Interviewer: The target is a DUF5615 domain-containing protein: MKIVRYSELGNHVREEMKGARWILLHQDELQDALGALMFAELDGVLVAVDHRGSIPDDGLWRRAVHLLLVSSDLDADEIRLKTGITKVVAGDDTSLEEHLW

The starting binder is a nanobody: QVQLVESGGGSVQAGGSLRLSCVASGDTSSILFYGWFRQAPGKEREGVAALNSGGDRTYYADSVKGRFTVSLDNAKNTVYLQMNSLKPEDTALYYCAALPDSSDGYLFVKSNLYWGQGTQVTVSA

Structure prediction before any mutation:
Amino acid sequence: MKIVRYSELGNHVREEMKGARWILLHQDELQDALGALMFAELDGVLVAVDHRGSIPDDGLWRRAVHLLLVSSDLDADEIRLKTGITKVVAGDDTSLEEHLW
Amino acid sequence: QVQLVESGGGSVQAGGSLRLSCVASGDTSSILFYGWFRQAPGKEREGVAALNSGGDRTYYADSVKGRFTVSLDNAKNTVYLQMNSLKPEDTALYYCAALPDSSDGYLFVKSNLYWGQGTQVTVSA
């Protein structure tokens, strides 16, 4: 399974992202990652976000994010129901990679 | 539906400049990103430059950094590509593309792009 971390993308975005199943983001990287997907002309890439702080209440979050990791003091089930995101995980000692499918 | 119409292509000698324009019409309020792509004969299409609809984030291919500038005039719904210090290898058909905010989300980025018809740029040595 090919995984791309947005923060580690270099100058060859198309080649680095080709065949990726997942792109892994921090919460502030979502708009920039969309630009990278456009530039690479890709379909079928799942988006995982390591989120800290308040969840944005815009339509992009509800449609764009497939896996959301939040801090352990947040209610993952409440967030999932509010946002419609497929999978929400609460945890401070885990990583996005442990929850991909 | 969004329509994109490119203009400003032409022939120029190496070292010259051109400015491409792309006028967007239709439901342009939902556009998240605009981009310029190019395809030279016998090559795959490649991204040249892109920017978000706010104009505050831009992307460039390494081969054009420092020479090309992408910009947006939201009042005119027009995207520009200023092309300076042109080289023969910049010869290509240049396309404008737009990515809408759609109900399909990120799974169909390529499939959801709107494309213009293209404008030819030819740079002679």

With both numbered sequentially along the chain, where do they meet?

Designer: The nanobody covers a target helix bearing L34, M38 and F39, the loop from E41 to G44, and a patch around R63. All structures and outcomes here are computed, not measured.

Interviewer: The first round changes the binder's CDR3 with Y106->R. What happens?

Designer: Predicted affinity falls. Tyrosine rests against target L34 and A64, whereas arginine meets L46 and brings its positive charge near target R21. Repulsion may contribute.

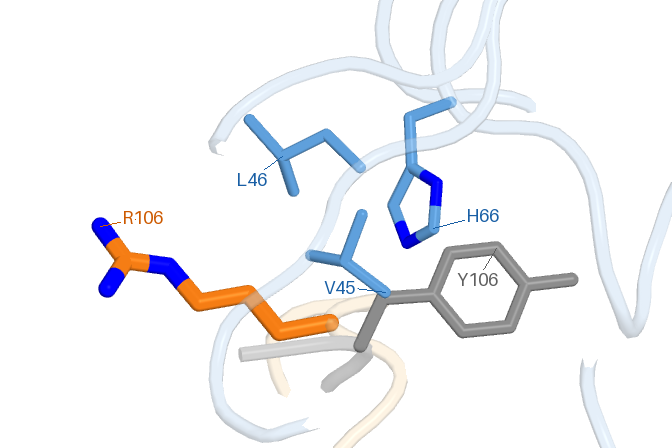
Y106->R near target V45, L46 and H66, with the old side chain gray, the new one orange and target residues blue. The close-ups each come from a single predicted structure, whose polar contacts are dashed; the discussion ignores those that don't recur across predictions.

Interviewer: What about Y106->K + K110->R, both in CDR3?

Designer: The pair underperforms in silico. K106 trades target L34 and A64 for L46 and a backbone hydrogen bond to H66. R110 loses lysine's packing and backbone pairing with target L42. Either change could be responsible.

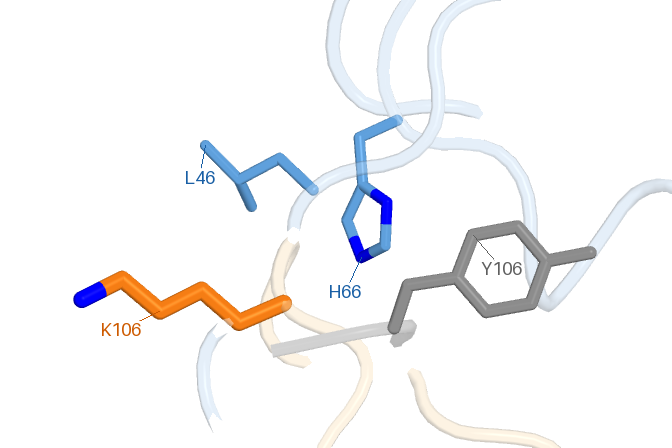
Y106->K beside target L46 and H66.

Interviewer: And L32->Q + L113->F, in CDR1 and CDR3?

Designer: This is expected to be a stronger binder, and becomes the running best. Binder L32 only grazes target L60, while glutamine packs against R63 and hydrogen-bonds to its backbone. F113 keeps leucine's contact with target M38. The pose also shifts, and binder R57 switches its salt bridge from target D32 to D57, so the credit cannot be divided.

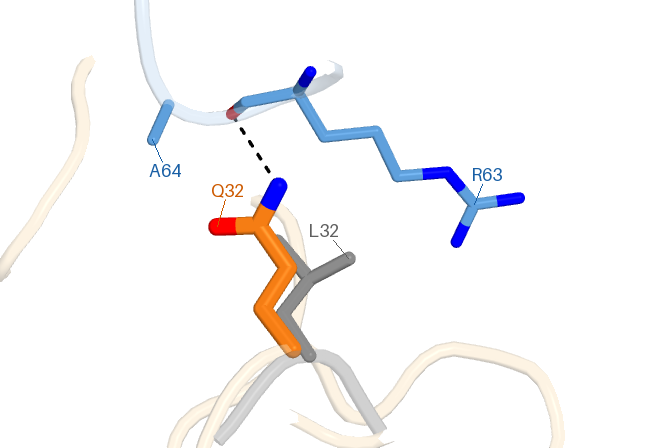
L32->Q beside target R63 and A64.

Interviewer: How does A97->G + F108->L fare in CDR3?

Designer: It underperforms badly in silico, with no reliable pose to inspect. In the running best, A97 merely brushes target M38, but F108 lies against L34, L37 and M38 and pairs backbones with G44. Disturbing that ring is a plausible cause, though not isolated here.

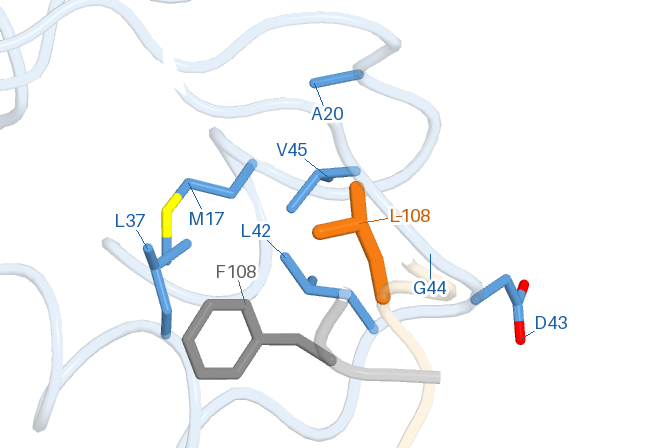
F108->L laid onto the earlier pose, near target L37, L42, G44 and V45.

Interviewer: What does Y106->P do?

Designer: Predicted affinity drops. In this pose tyrosine hydrogen-bonds to target R21 and covers G44, V45 and L46; proline keeps only G44 and L46. Binder L107 also loses its backbone pairing with target V45, and binder Q32 its hydrogen bond to R63.

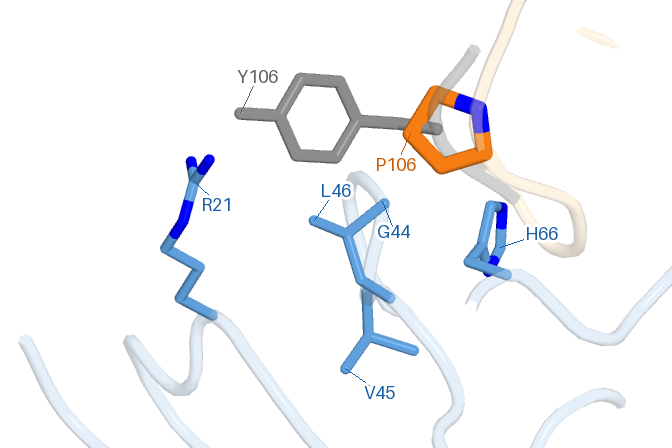
Y106->P near target R21, G44, V45 and L46.

Interviewer: And D101->E + K110->F in CDR3?

Designer: A weaker binder is expected. Despite keeping the charge, the longer E101 loses the salt bridge to target R63. F110 still touches target E41 and L42, but gives up the D43 salt bridge and the backbone pairing with L42.

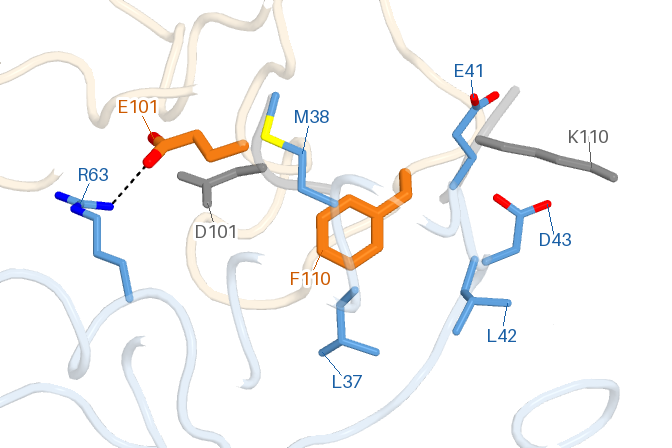
D101->E + K110->F near target E41, L42, D43 and R63.

Interviewer: What comes of Q32->L + Y106->P?

Designer: It outperforms the running best in silico, and both changes carry forward. Binder L32 packs on target R63 without glutamine's hydrogen bond. Proline forgoes the bond to target R21, but now covers G44, V45 and L46, and the neighbouring backbone pairing survives. Since proline alone is unfavorable, its effect seems to depend on binder position 32.

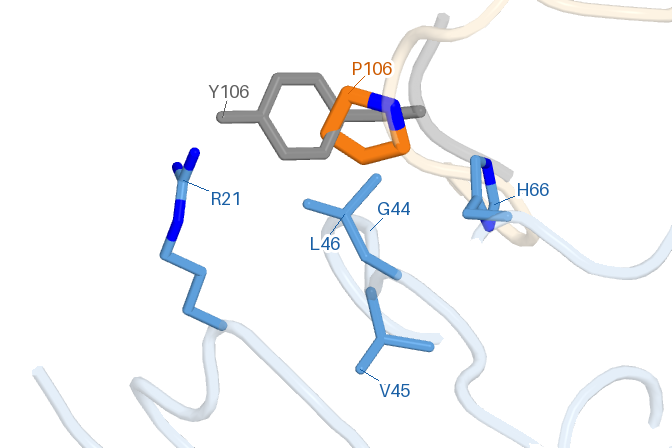
Y106->P against target G44, V45 and L46.

Interviewer: Then L32->Q + V109->L?

Designer: Predicted affinity falls sharply. Glutamine only skims target R63, where leucine packs, again suggesting that leucine better accompanies P106. In CDR3, L109 touches target D43 and G44 just as valine does, so the contacts leave its share unclear.

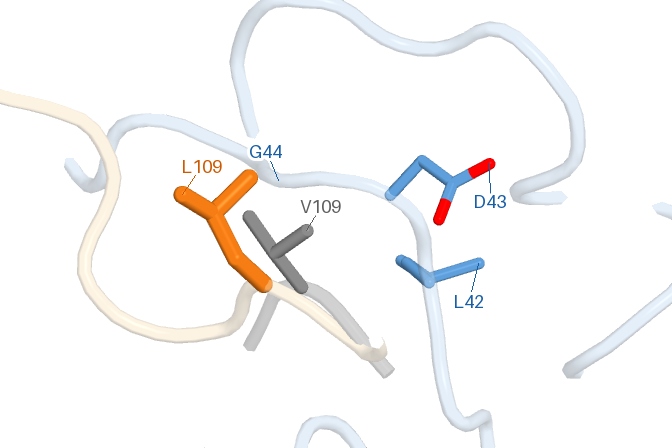
V109->L beside target L42, D43 and G44.

Interviewer: How about F33->Y + D101->Q, in CDR1 and CDR3?

Designer: That is expected to be a much weaker binder. Y33 keeps target M38 and adds L34. Neutral Q101 still touches target R63 but cannot form aspartate's salt bridge. The lost charge may matter, as may the added hydroxyl near a greasy patch.

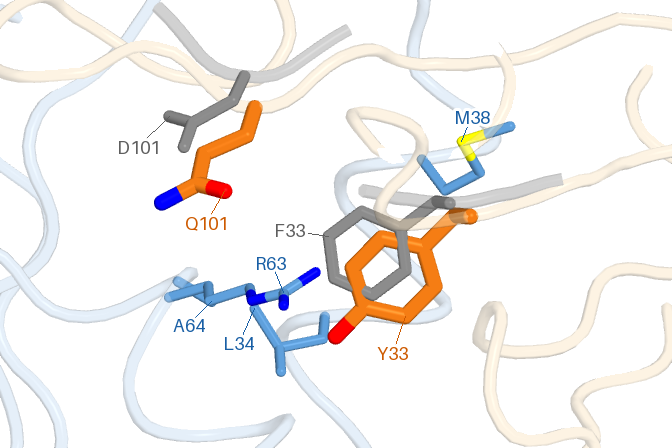
F33->Y + D101->Q near target L34, M38 and R63.

Interviewer: And Y34->D + Y59->F, in CDR1 and CDR2?

Designer: They underperform in silico. Binder Y34 lightly touches target M38, while aspartate finds no stable partner. F59 retains target Q31, L34 and G35 and adds W61. A charge placed near the hydrophobic interface could be costly, but the pair leaves that unresolved.

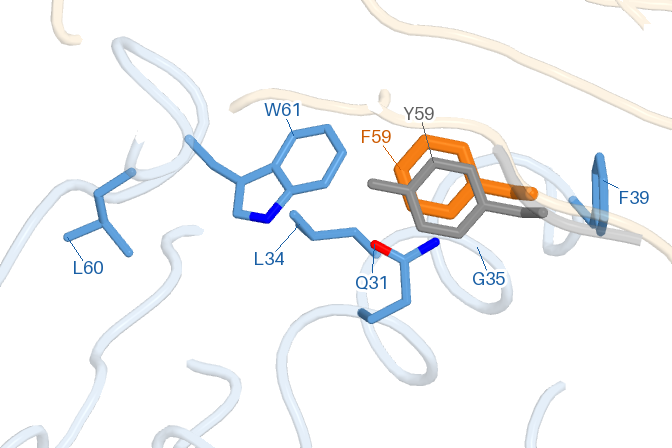
Y59->F near target Q31, L34, G35 and W61.

Interviewer: What does F108->L do by itself?

Designer: Predicted affinity plunges. Leucine loses target L34, L37 and M38 and the backbone pairing with G44, leaving just a glancing contact with D43. Although also hydrophobic, it apparently cannot fill the space between helix and loop as the ring does.

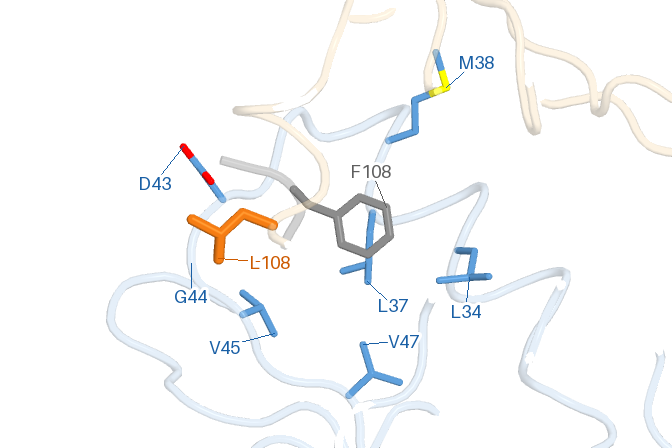
F108->L near target L34, L37, M38 and D43.

Interviewer: What about Y59->F + L107->E, in CDR2 and CDR3?

Designer: This underperforms by a wide margin in silico. E107 gains a salt bridge to target R21 but loses leucine's packing on A64 and H66, and the backbone pairing with target V45 passes to binder F108. F59 exchanges target L34 for D32. The new salt bridge seemingly cannot pay for this rearrangement.

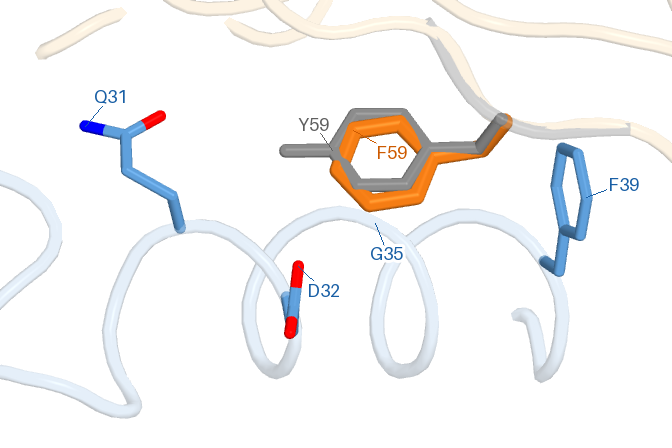
Y59->F near target Q31, D32, G35 and F39.

Interviewer: And R57->Y in CDR2, combined as R57->Y + F108->L?

Designer: A far weaker binder is expected. Binder Y57 meets target Q31, where arginine lies on L60. L108 reaches target L34 and L37 but misses M38 and the G44 pairing. F108->L is damaging alone, so this says little about tyrosine.

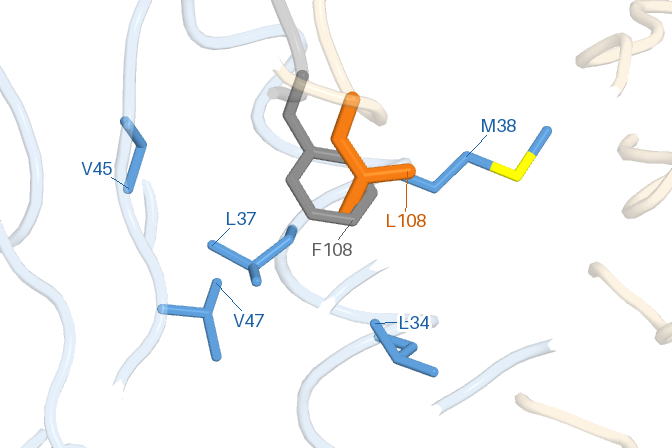
F108->L near target L34, L37 and M38.

Interviewer: How does F108->Y compare?

Designer: Predicted affinity falls steeply. Tyrosine keeps target L34 and L37, yet also loses M38 and the G44 pairing. The space probably suits a phenyl ring closely, with no welcome for a hydroxyl.

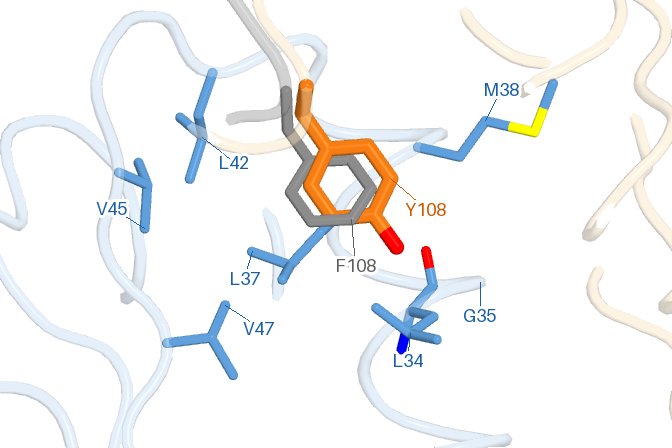
F108->Y among target L34, L37, M38 and V45.

Interviewer: What follows from F33->Y + Y59->M?

Designer: The design underperforms heavily in silico. Y33 keeps target M38 and adds a hydrogen bond to the Q31 backbone, while M59 leaves Q31 and L34 for A36 and F39. Binder F108 loses target M38, so together they may unsettle the central packing.

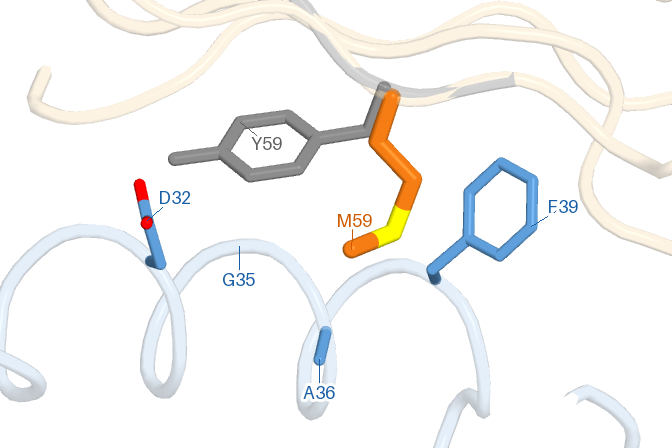
Y59->M near target G35, A36 and F39.

Interviewer: And Y34->F in CDR1?

Designer: Predicted affinity rises, making this the running best. Both rings only brush target M38, so the contacts do not explain the gain. Removing a hydroxyl may suit the nonpolar surroundings.

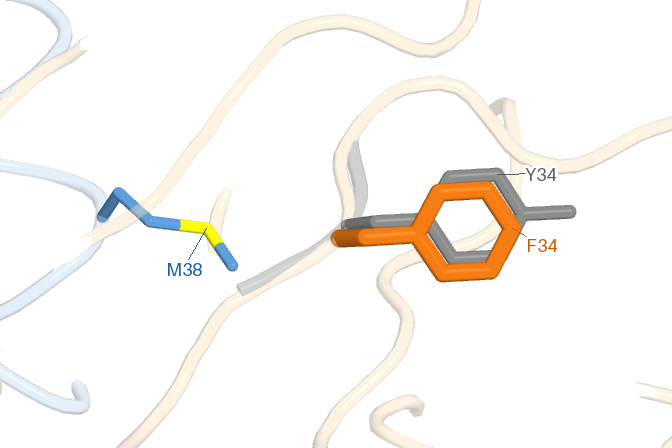
Y34->F beside target M38.

Interviewer: What happens with L107->R in CDR3?

Designer: It is expected to be a much weaker binder. Leucine pairs backbones with target V45 and packs on A64 and H66; arginine holds no lasting contact. With glutamate's result, this suggests the position prefers an uncharged, hydrophobic side chain.

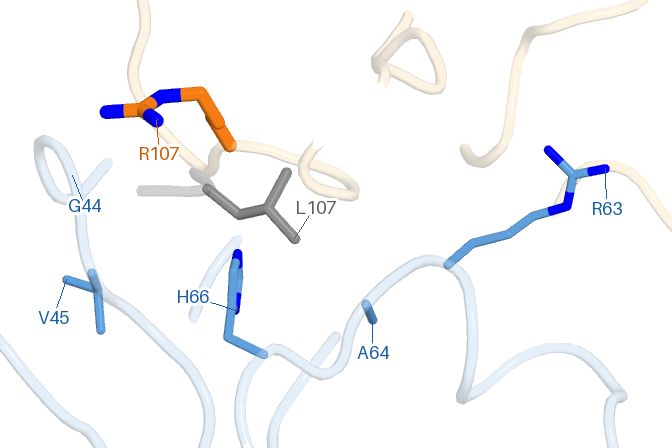
L107->R near target V45, A64 and H66.

Interviewer: And A50->F + R57->N in CDR2?

Designer: Predicted affinity drops a long way. F50 adds target M38 to alanine's contact with F39, but binder F37 loses F39, perhaps through crowding. Binder N57 keeps target L60 while losing the salt bridge to target D57. Neither change is isolated.

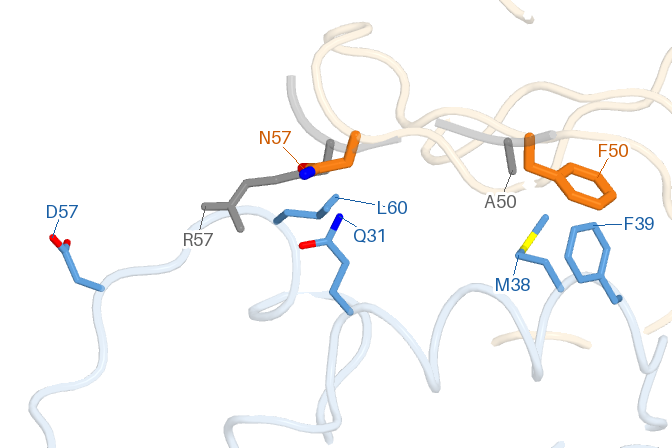
A50->F + R57->N near target M38, F39, D57 and L60.

Interviewer: Which design is best overall?

Designer: The one carrying Y34->F + Y106->P + L113->F, which far outperforms the start in silico and has a confidently predicted interface: QVQLVESGGGSVQAGGSLRLSCVASGDTSSILFFGWFRQAPGKEREGVAALNSGGDRTYYADSVKGRFTVSLDNAKNTVYLQMNSLKPEDTALYYCAALPDSSDGPLFVKSNFYWGQGTQVTVSA

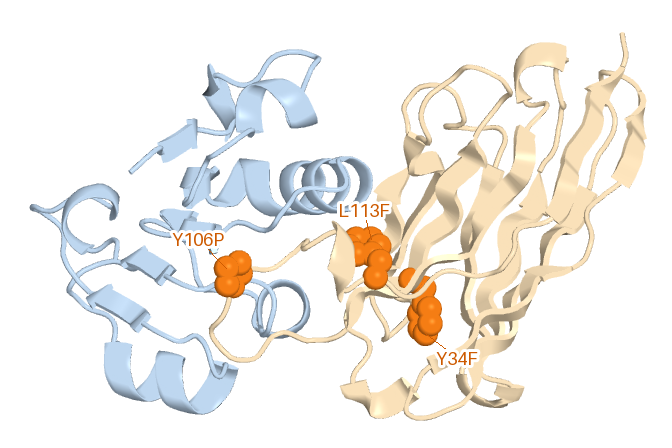
The final complex, with the target pale blue, the binder pale orange and side chains that differ from the start as orange spheres.

Interviewer: So what does this target want from a binder?

Designer: The predictions favor hydrophobic cover for its helix. Binder F108 against target L34, L37 and M38 is the clearest requirement, with binder F33, L99 and F113 also on M38. They favor CDR3 pairing backbones with target L42, G44 and V45, with leucine at binder 107 and proline at 106, provided leucine occupies 32. Phenylalanine is preferred at binder 34.

Around that core, the best design keeps binder Y59 on the helix and salt bridges from binder D101 to target R63, binder R57 to target D57, and framework R45 to target E41. Evidence for these is less direct, since they change only in pairs or not at all. The predictions disfavor leucine or tyrosine at binder 108, charge at 107, positive charge at 106, and new contacts gained at the expense of central packing or backbone pairing.